# Mutating a nanobody against a hydrophobin

The target is a hydrophobin from the Hyaloscypha hepaticicola/Rhizoscyphus ericae species complex.

Target sequence: MRFSTTSLMPLLPLLTTTTTAFSCNSTFPLTVCCGAYIPYETGSATDLAIFCGPAPLNSTIDMATNITSTEAYCPAAASVTDQRYPGCCQRYESREEMAFNCLPQ

Starting nanobody, numbered sequentially along the chain: QVKLEESGGGLVQAGGSLRLSCAASGSVDSIFPMGWFRQAPGKEREFVADIFLSSNSEYYADSVKGRFTIYRDNYKNTVYLQMNSLKPEDTAVYYCNALSVSELKLYWGQGTQVTVSS

Predicted structure:
Amino acid sequence: MRFSTTSLMPLLPLLTTTTTAFSCNSTFPLTVCCGAYIPYETGSATDLAIFCGPAPLNSTIDMATNITSTEAYCPAAASVTDQRYPGCCQRYESREEMAFNCLPQ
Amino acid sequence: QVKLEESGGGLVQAGGSLRLSCAASGSVDSIFPMGWFRQAPGKEREFVADIFLSSNSEYYADSVKGRFTIYRDNYKNTVYLQMNSLKPEDTAVYYCNALSVSELKLYWGQGTQVTVSS
């Protein structure tokens, strides 16, 4: 008879922020982190996005192949209401913090 | 609520010019970008140009750069699209749109027909 142990829940995962890495294709090449995505109309293929900033990039090198991989991510925010979400866009207006023709990731 | 009314469409020969107008009324204090899209028969609606009312920053689709100019009246909530060097491919219904930031909502006008004959 085998008992299932226990997952000992880690007593203090002090901050378990899981940010999913993402990348954008050449059609929607701009990596952004945005607060909201608004469809242009019901069923539209792309969104307008607001409260946007450029997504930070992280580069890693596979030491076995010497290939560099670069991916974007949206950092965990200090509060839920400040969280920004990954998107791939065709246009970004930094002054207005808006992006256009976006696919939420 | 925001209401958008387009005007200025019509029939023009290739190489000609038209000026479209879009007047915004209602709760206009939170309108951020205003712009133009167009839809030709059997095609999806496509972006033409927009302008940020806060900065007068303008942006154009590649197909209209150098021929079309978007601008606003600084004392009205009215945006204009000056269309020069018109081509038959510019034939479409032109729609004004605006974002209400306070409502997080896009508004559309009813459209104005532009027809460019060859």

All structures and binding outcomes here were produced by a model, and none was measured.

## Step 1: Ser55→Thr and Tyr59→Asp

With Ser55→Thr and Tyr59→Asp in CDR2, the nanobody was predicted to bind far more weakly. Ser55 had hydrogen-bonded to target Glu96 and touched Arg95, while Tyr59 had rested against target Arg91. The variant had no reliable pose, so neither mutation could be singled out. The starting design remained the template, the best design so far.

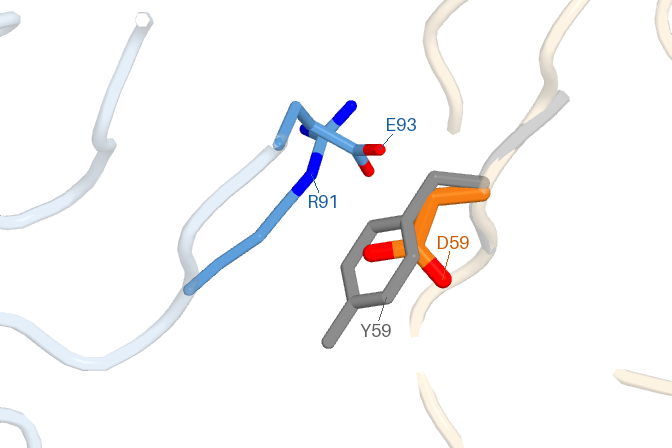
Tyr59→Asp is overlaid on the earlier pose near target Arg91 and Glu93, with the old side chain gray, the new one orange and target residues blue. Each close-up shows one of several predicted models, with close polar atoms joined by dashes; only those that persist from model to model count as bonds in the text.

## Step 2: Phe32→Lys

Phe32→Lys in CDR1 was predicted to tighten binding. The phenylalanine had made no stable contact, whereas lysine formed a salt bridge with target Glu96 and a hydrogen bond to its backbone. A long, positive side chain probably suited this acidic helical residue. Framework Arg45 and Trp108 also gained contact with target Thr42. This variant became the template.

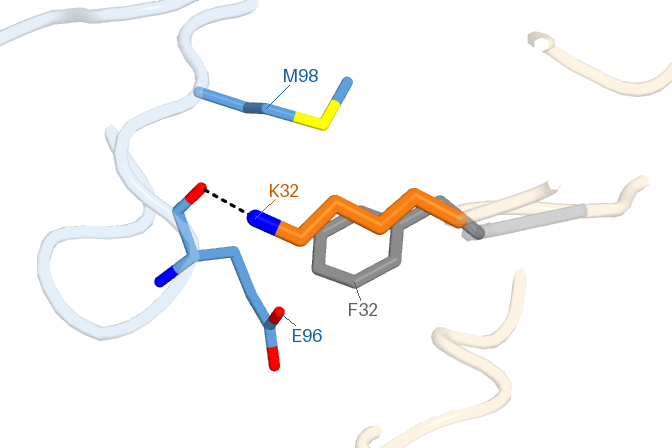
Phe32→Lys is shown with target Glu96 and Met98.

## Step 3: Lys32→Tyr

The model predicted weaker binding for Lys32→Tyr. Tyrosine lay against target Met98 but gave up both links to Glu96, suggesting that ring packing was a poor substitute for them. Elsewhere, binder Leu104 gained contact with target Ile38, and binder Trp108 stopped packing against target Tyr40. Lys32 stayed.

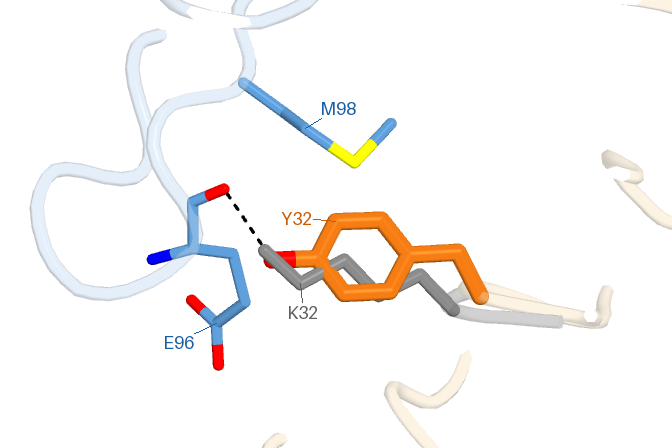
Lys32→Tyr is shown with target Glu96 and Met98.

## Step 4: Lys32→Ile and Tyr59→Trp

Together, Lys32→Ile and Tyr59→Trp were predicted to weaken binding sharply, and the model found no dependable pose. Isoleucine removed the charge that had paired with target Glu96, and tryptophan put a larger ring where Tyr59 had met target Arg91. Either could have contributed, and both were discarded.

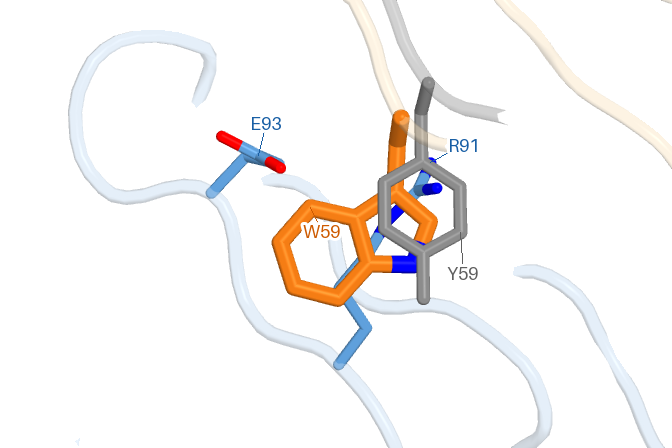
Tyr59→Trp is shown with target Arg91 and Glu93.

## Step 5: Phe52→Glu and Tyr59→Gln

Phe52→Glu with Tyr59→Gln gave much weaker predicted binding and an uncertain pose. In CDR2, Phe52 had nestled among target Glu93, Glu96, Met98 and Phe100. A negative charge there might have been repelled by the glutamates, although losing the Tyr59 ring from target Arg91 could also have mattered. The template was unchanged.

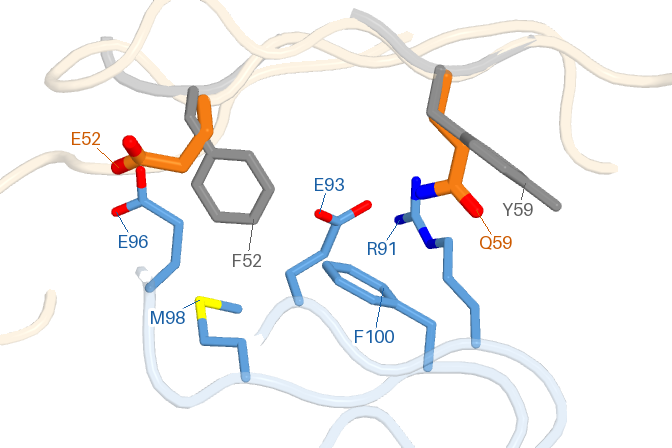
Phe52→Glu and Tyr59→Gln are overlaid on the earlier pose near target Arg91, Glu93, Glu96, Met98 and Phe100.

## Step 6: Lys105→Leu

Lys105→Leu in CDR3 left predicted binding about the same. Neither side chain engaged the target consistently, which probably made the charge dispensable. Binder Arg45 and Trp108 lost their contacts with target Thr42 at no evident cost. Lys105 was retained.

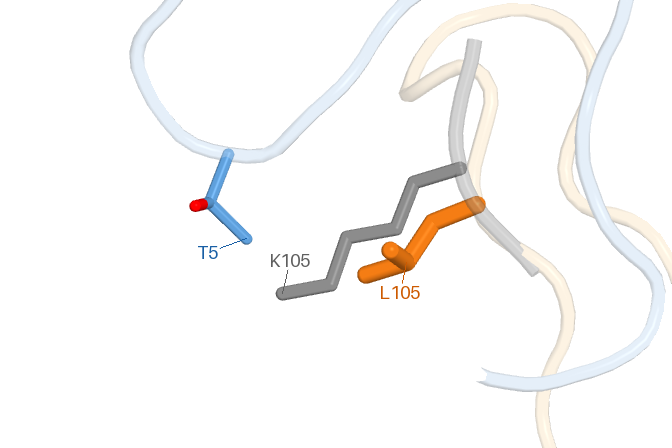
Lys105→Leu is shown with target Thr5.

## Step 7: Asn97→Arg and Leu104→Phe

The CDR3 pair Asn97→Arg and Leu104→Phe was predicted to bind far more weakly. Asn97 had had no regular partner on the target, while Leu104 had touched target Phe3, Ile50 and Phe51. Both replacements added bulk, but without a trustworthy pose, crowding remained only a guess. Neither was kept.

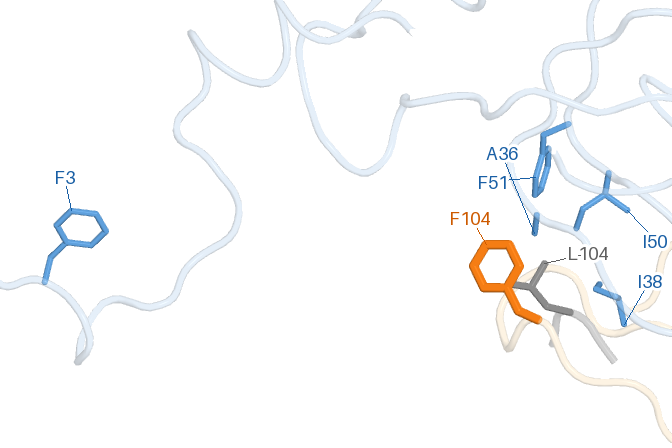
Leu104→Phe is shown with target Phe3, Ile38, Ile50 and Phe51.

## Step 8: Asp50→Tyr and Phe52→Val

Predicted binding fell steeply with Asp50→Tyr and Phe52→Val in CDR2. Tyrosine could not reproduce the salt bridge from Asp50 to target Arg91, and valine was probably too short to replace the ring beside target Met98 and Phe100. No credible pose emerged, and the two effects could not be separated. The template stood.

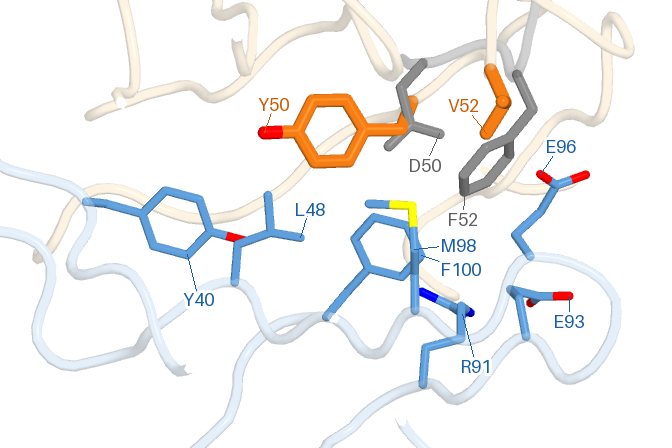
Asp50→Tyr and Phe52→Val are shown with target Arg91, Glu93, Met98 and Phe100.

## Step 9: Tyr59→Thr

Tyr59→Thr was predicted to bind about as tightly as the template. Threonine still packed against target Arg91 and added a hydrogen bond to it, so an aromatic ring seemed unnecessary here. Binder Arg45 and Trp108 again let go of target Thr42. With no clear gain, Tyr59 stayed.

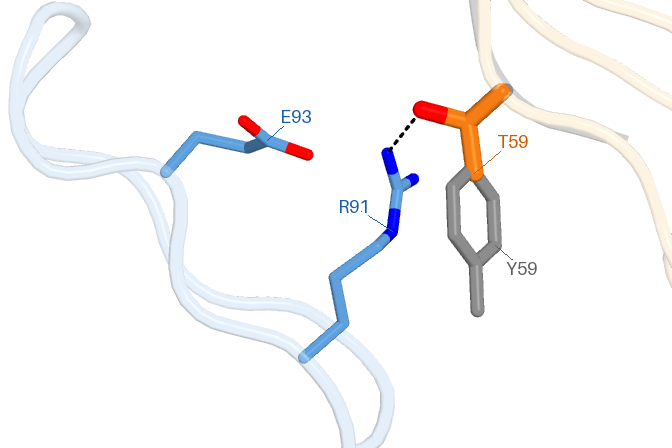
Tyr59→Thr is shown with target Arg91 and Glu93.

## Step 10: Asp50→Tyr and Tyr59→Gln

A variant carrying Asp50→Tyr and Tyr59→Gln was predicted to bind much more weakly and had no convincing pose. Both original residues had engaged target Arg91, one through charge and the other through packing. Disturbing them together may have removed an anchor, though neither mutation was tested alone. Both were dropped.

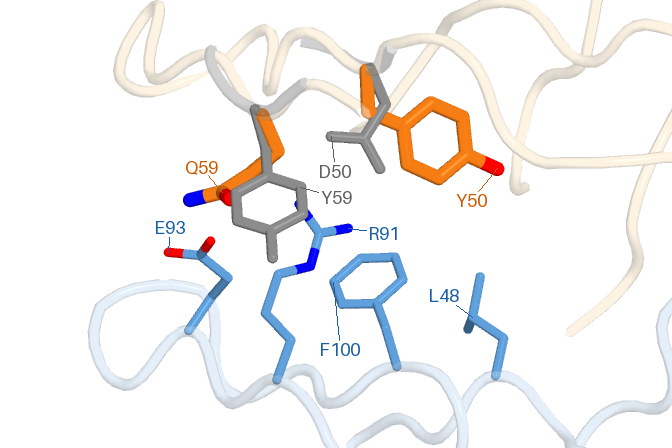
Asp50→Tyr and Tyr59→Gln are overlaid on the earlier pose near target Arg91, Glu93 and Phe100.

## Step 11: Pro33→Leu and Leu106→Ile

With Pro33→Leu and Leu106→Ile, the nanobody was predicted to bind more tightly. In CDR1, proline had touched target Met98, whereas leucine reached Phe100. In CDR3, isoleucine preserved the contacts with target Ile38 and Tyr40 and added Leu48. A closer hydrophobic fit was a plausible explanation, but neither mutation could take the credit alone.

Binder Arg45 also formed a salt bridge with target Glu41, and binder Leu104 met target Ile38, while the contacts with target Thr42 disappeared. Both mutations joined Lys32 in the template.

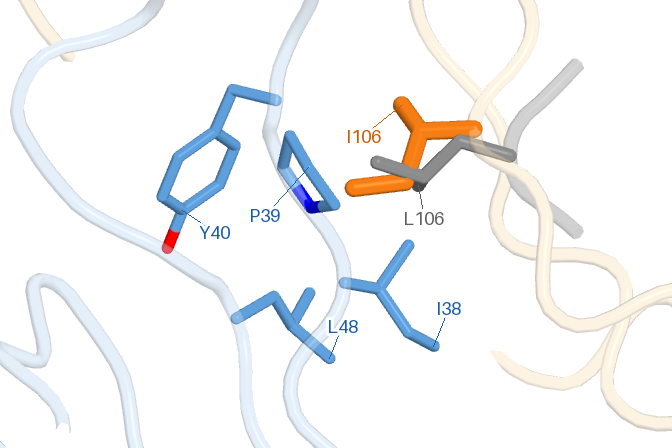
Leu106→Ile is shown with target Ile38, Pro39, Tyr40 and Leu48.

## Step 12: Phe52→Tyr and Leu99→Ile

Phe52→Tyr combined with Leu99→Ile was predicted to bind more weakly. In CDR3, Ile99 touched target Leu48 and Met98 just as leucine had. Tyr52, however, lost contact with target Phe100, hinting that its hydroxyl fitted poorly, though the mutations were not separated.

Binder Ser55 also lost its hydrogen bond to target Glu96, and binder Arg45 its salt bridge to Glu41. New contacts with target Thr42 and Ile50 apparently did not compensate, and the template was retained.

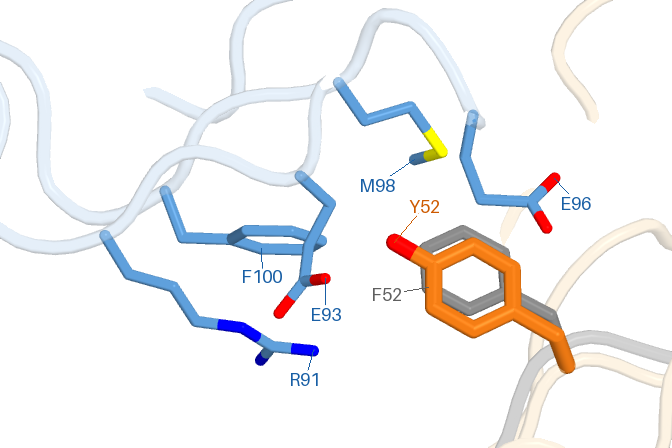
Phe52→Tyr is shown with target Glu93, Glu96, Met98 and Phe100.

## Step 13: Lys105→Arg

Lys105→Arg made no real difference to predicted binding. Both positive side chains only grazed target Ile38. As with leucine earlier, the result suggested that this position lay at the margin of the interface. Lysine remained.

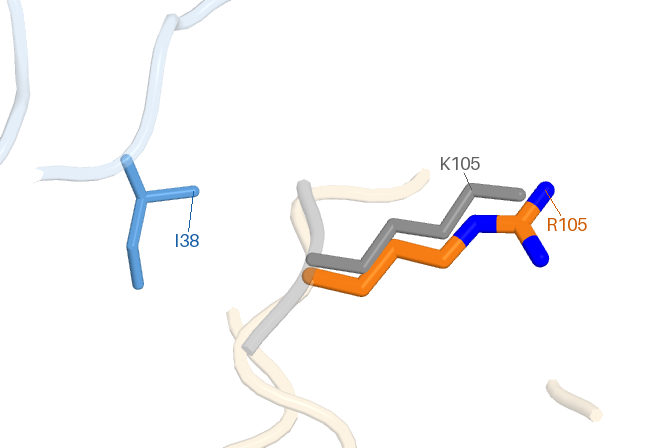
Lys105→Arg is shown with target Ile38.

## Step 14: Tyr59→Ser

For Tyr59→Ser, the prediction was weaker binding. Serine hydrogen-bonded to target Arg91 and Glu93 but no longer packed against Arg91. Threonine, just a methyl group larger, had preserved that packing and been tolerated in the earlier template. The comparison suggested that hydrogen bonds alone could not replace close packing here. Tyr59 stayed.

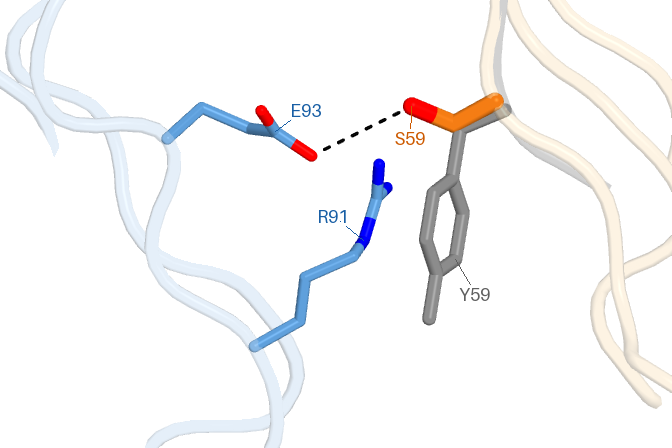
Tyr59→Ser is shown with target Arg91 and Glu93.

## Step 15: Asp50→Glu and Lys105→Arg

Predicted binding held roughly steady with Asp50→Glu and Lys105→Arg. Glu50 maintained the salt bridge to target Arg91 and also touched Phe100, while Arg105 only brushed target Ile38. Since Arg105 had been neutral alone, position 50 seemed to accept either acid. Binder Arg45 lost its salt bridge to target Glu41, and binder Trp108 regained target Thr42. Neither mutation was adopted.

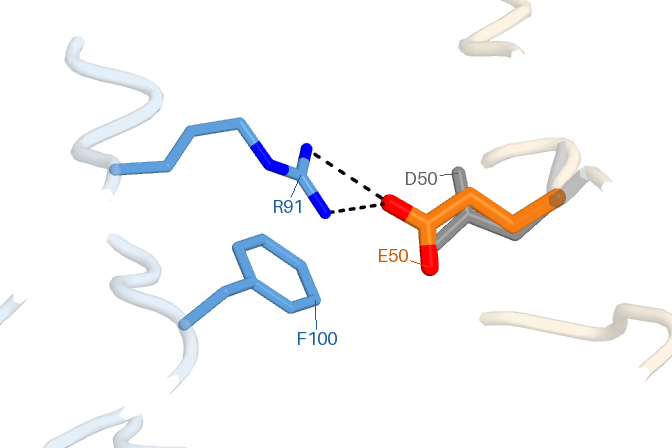
Asp50→Glu is shown near target Arg91 and Phe100, with the old binder overlaid on the new pose.

## Step 16: Ile106→Trp

On its own, Ile106→Trp was predicted to weaken binding greatly. Tryptophan still touched target Tyr40 and Leu48 but lost Ile38. Farther away, binder Lys32 lost its hydrogen bond to the target's Glu96 backbone, and binder Leu99 left target Met98. The large ring may have fitted badly enough to shift the whole nanobody. Ile106 was kept.

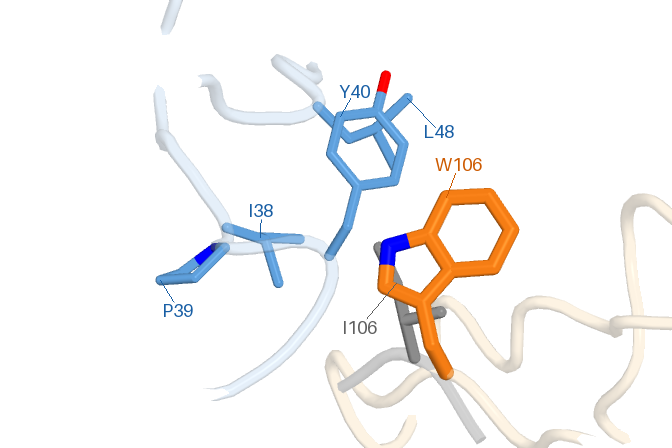
Ile106→Trp is shown with target Ile38, Pro39, Tyr40 and Leu48.

## Step 17: Asp50→Glu and Ile106→Glu

The combination of Asp50→Glu and Ile106→Glu was predicted to bind far more weakly, with no reliable pose. Glu50 had been tolerated beside target Arg91 in step 15, making Glu106 the likelier cause. It replaced isoleucine's packing against target Ile38, Tyr40 and Leu48 with a charge that would be costly to bury. The template did not change.

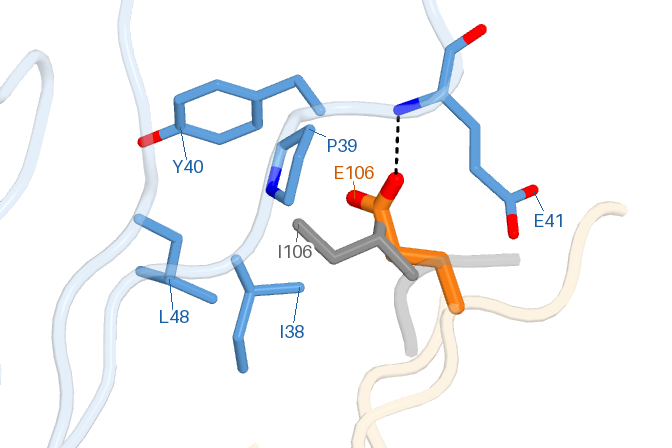
Ile106→Glu is shown with target Ile38, Tyr40, Glu41 and Leu48.

## Step 18: Leu99→Phe and Leu104→Ile

Leu99→Phe and Leu104→Ile yielded essentially unchanged predicted binding. Phe99 kept target Leu48 and Met98 and added Ile38 and Ile50, while Ile104 kept target Ile38 and also reached Ile50. Binder Arg45 and Trp108 touched target Thr42, but the salt bridge to Glu41 was lost. The contacts did not clearly explain why broader packing brought no gain. Both leucines remained.

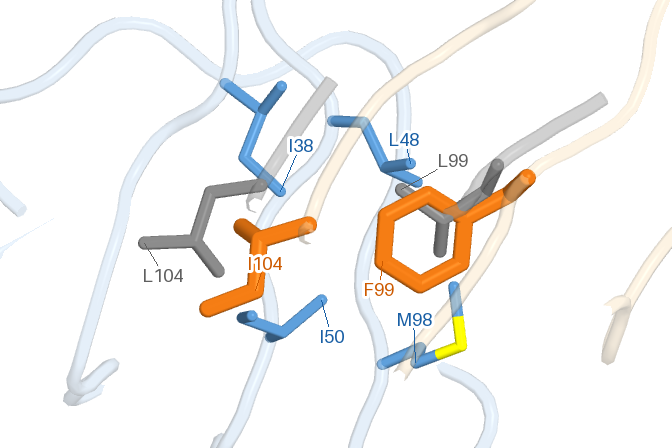
Leu99→Phe and Leu104→Ile are shown with target Ile38, Leu48, Ile50 and Met98.

## Step 19: Asp29→Ser

After Asp29→Ser in CDR1, the nanobody was predicted to bind about as well as before. Neither residue made lasting contact with the target, so removing the charge probably changed little at the interface. Asp29 stayed.

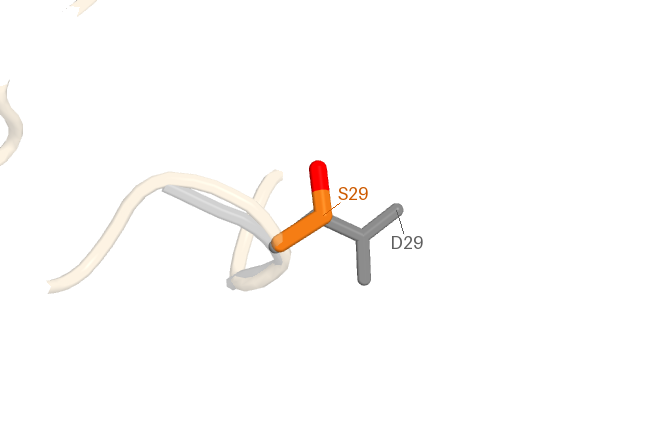
Asp29→Ser is shown with no target residue close enough to be drawn.

## The final design

The best design was the template from step 11, carrying Phe32→Lys, Pro33→Leu and Leu106→Ile. It was predicted to bind far more tightly than the starting nanobody, and its interface was modelled with confidence.

Final sequence: QVKLEESGGGLVQAGGSLRLSCAASGSVDSIKLMGWFRQAPGKEREFVADIFLSSNSEYYADSVKGRFTIYRDNYKNTVYLQMNSLKPEDTAVYYCNALSVSELKIYWGQGTQVTVSS

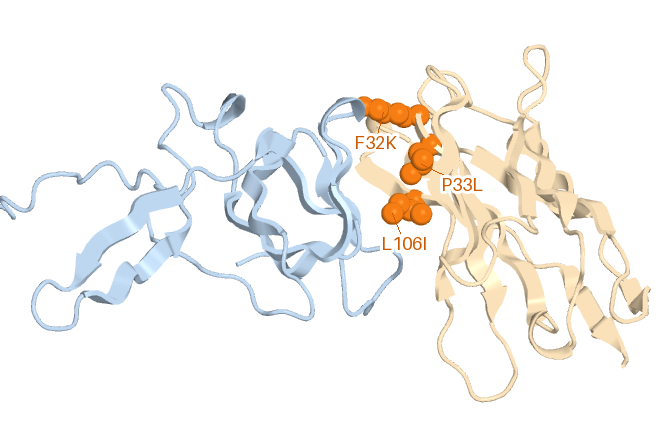
The whole final complex is shown with the target pale blue, the binder pale orange and the mutated side chains as orange spheres.

## What this target wants from a binder

The predictions favored moderately sized hydrophobic side chains against the target's strands. Binder Ile106 covered target Ile38, Tyr40 and Leu48, supported by Leu104 on Ile38 and Leu99 on Leu48 and Met98. Binder Leu33 and the ring of Phe52 met target Phe100, while framework Phe37 and Trp108 held target Tyr40.

Nearby charged residues were best served by complementary partners. The predictions favored lysine at binder position 32, which in the final model hydrogen-bonded to the target's Glu96 backbone and touched Met98. Binder Ser55 also hydrogen-bonded to that glutamate. For target Arg91, they favored an acid at binder position 50 and a side chain able to pack at 59, such as tyrosine or threonine.

The predictions argued against aromatic rings at binder position 32, serine at 59, and tryptophan or probably a negative charge at 106. Every variant that replaced Phe52 or removed the acid at 50 also had weaker predicted binding, although each carried a second mutation. The substitutions tried at positions 29 and 105 made little difference.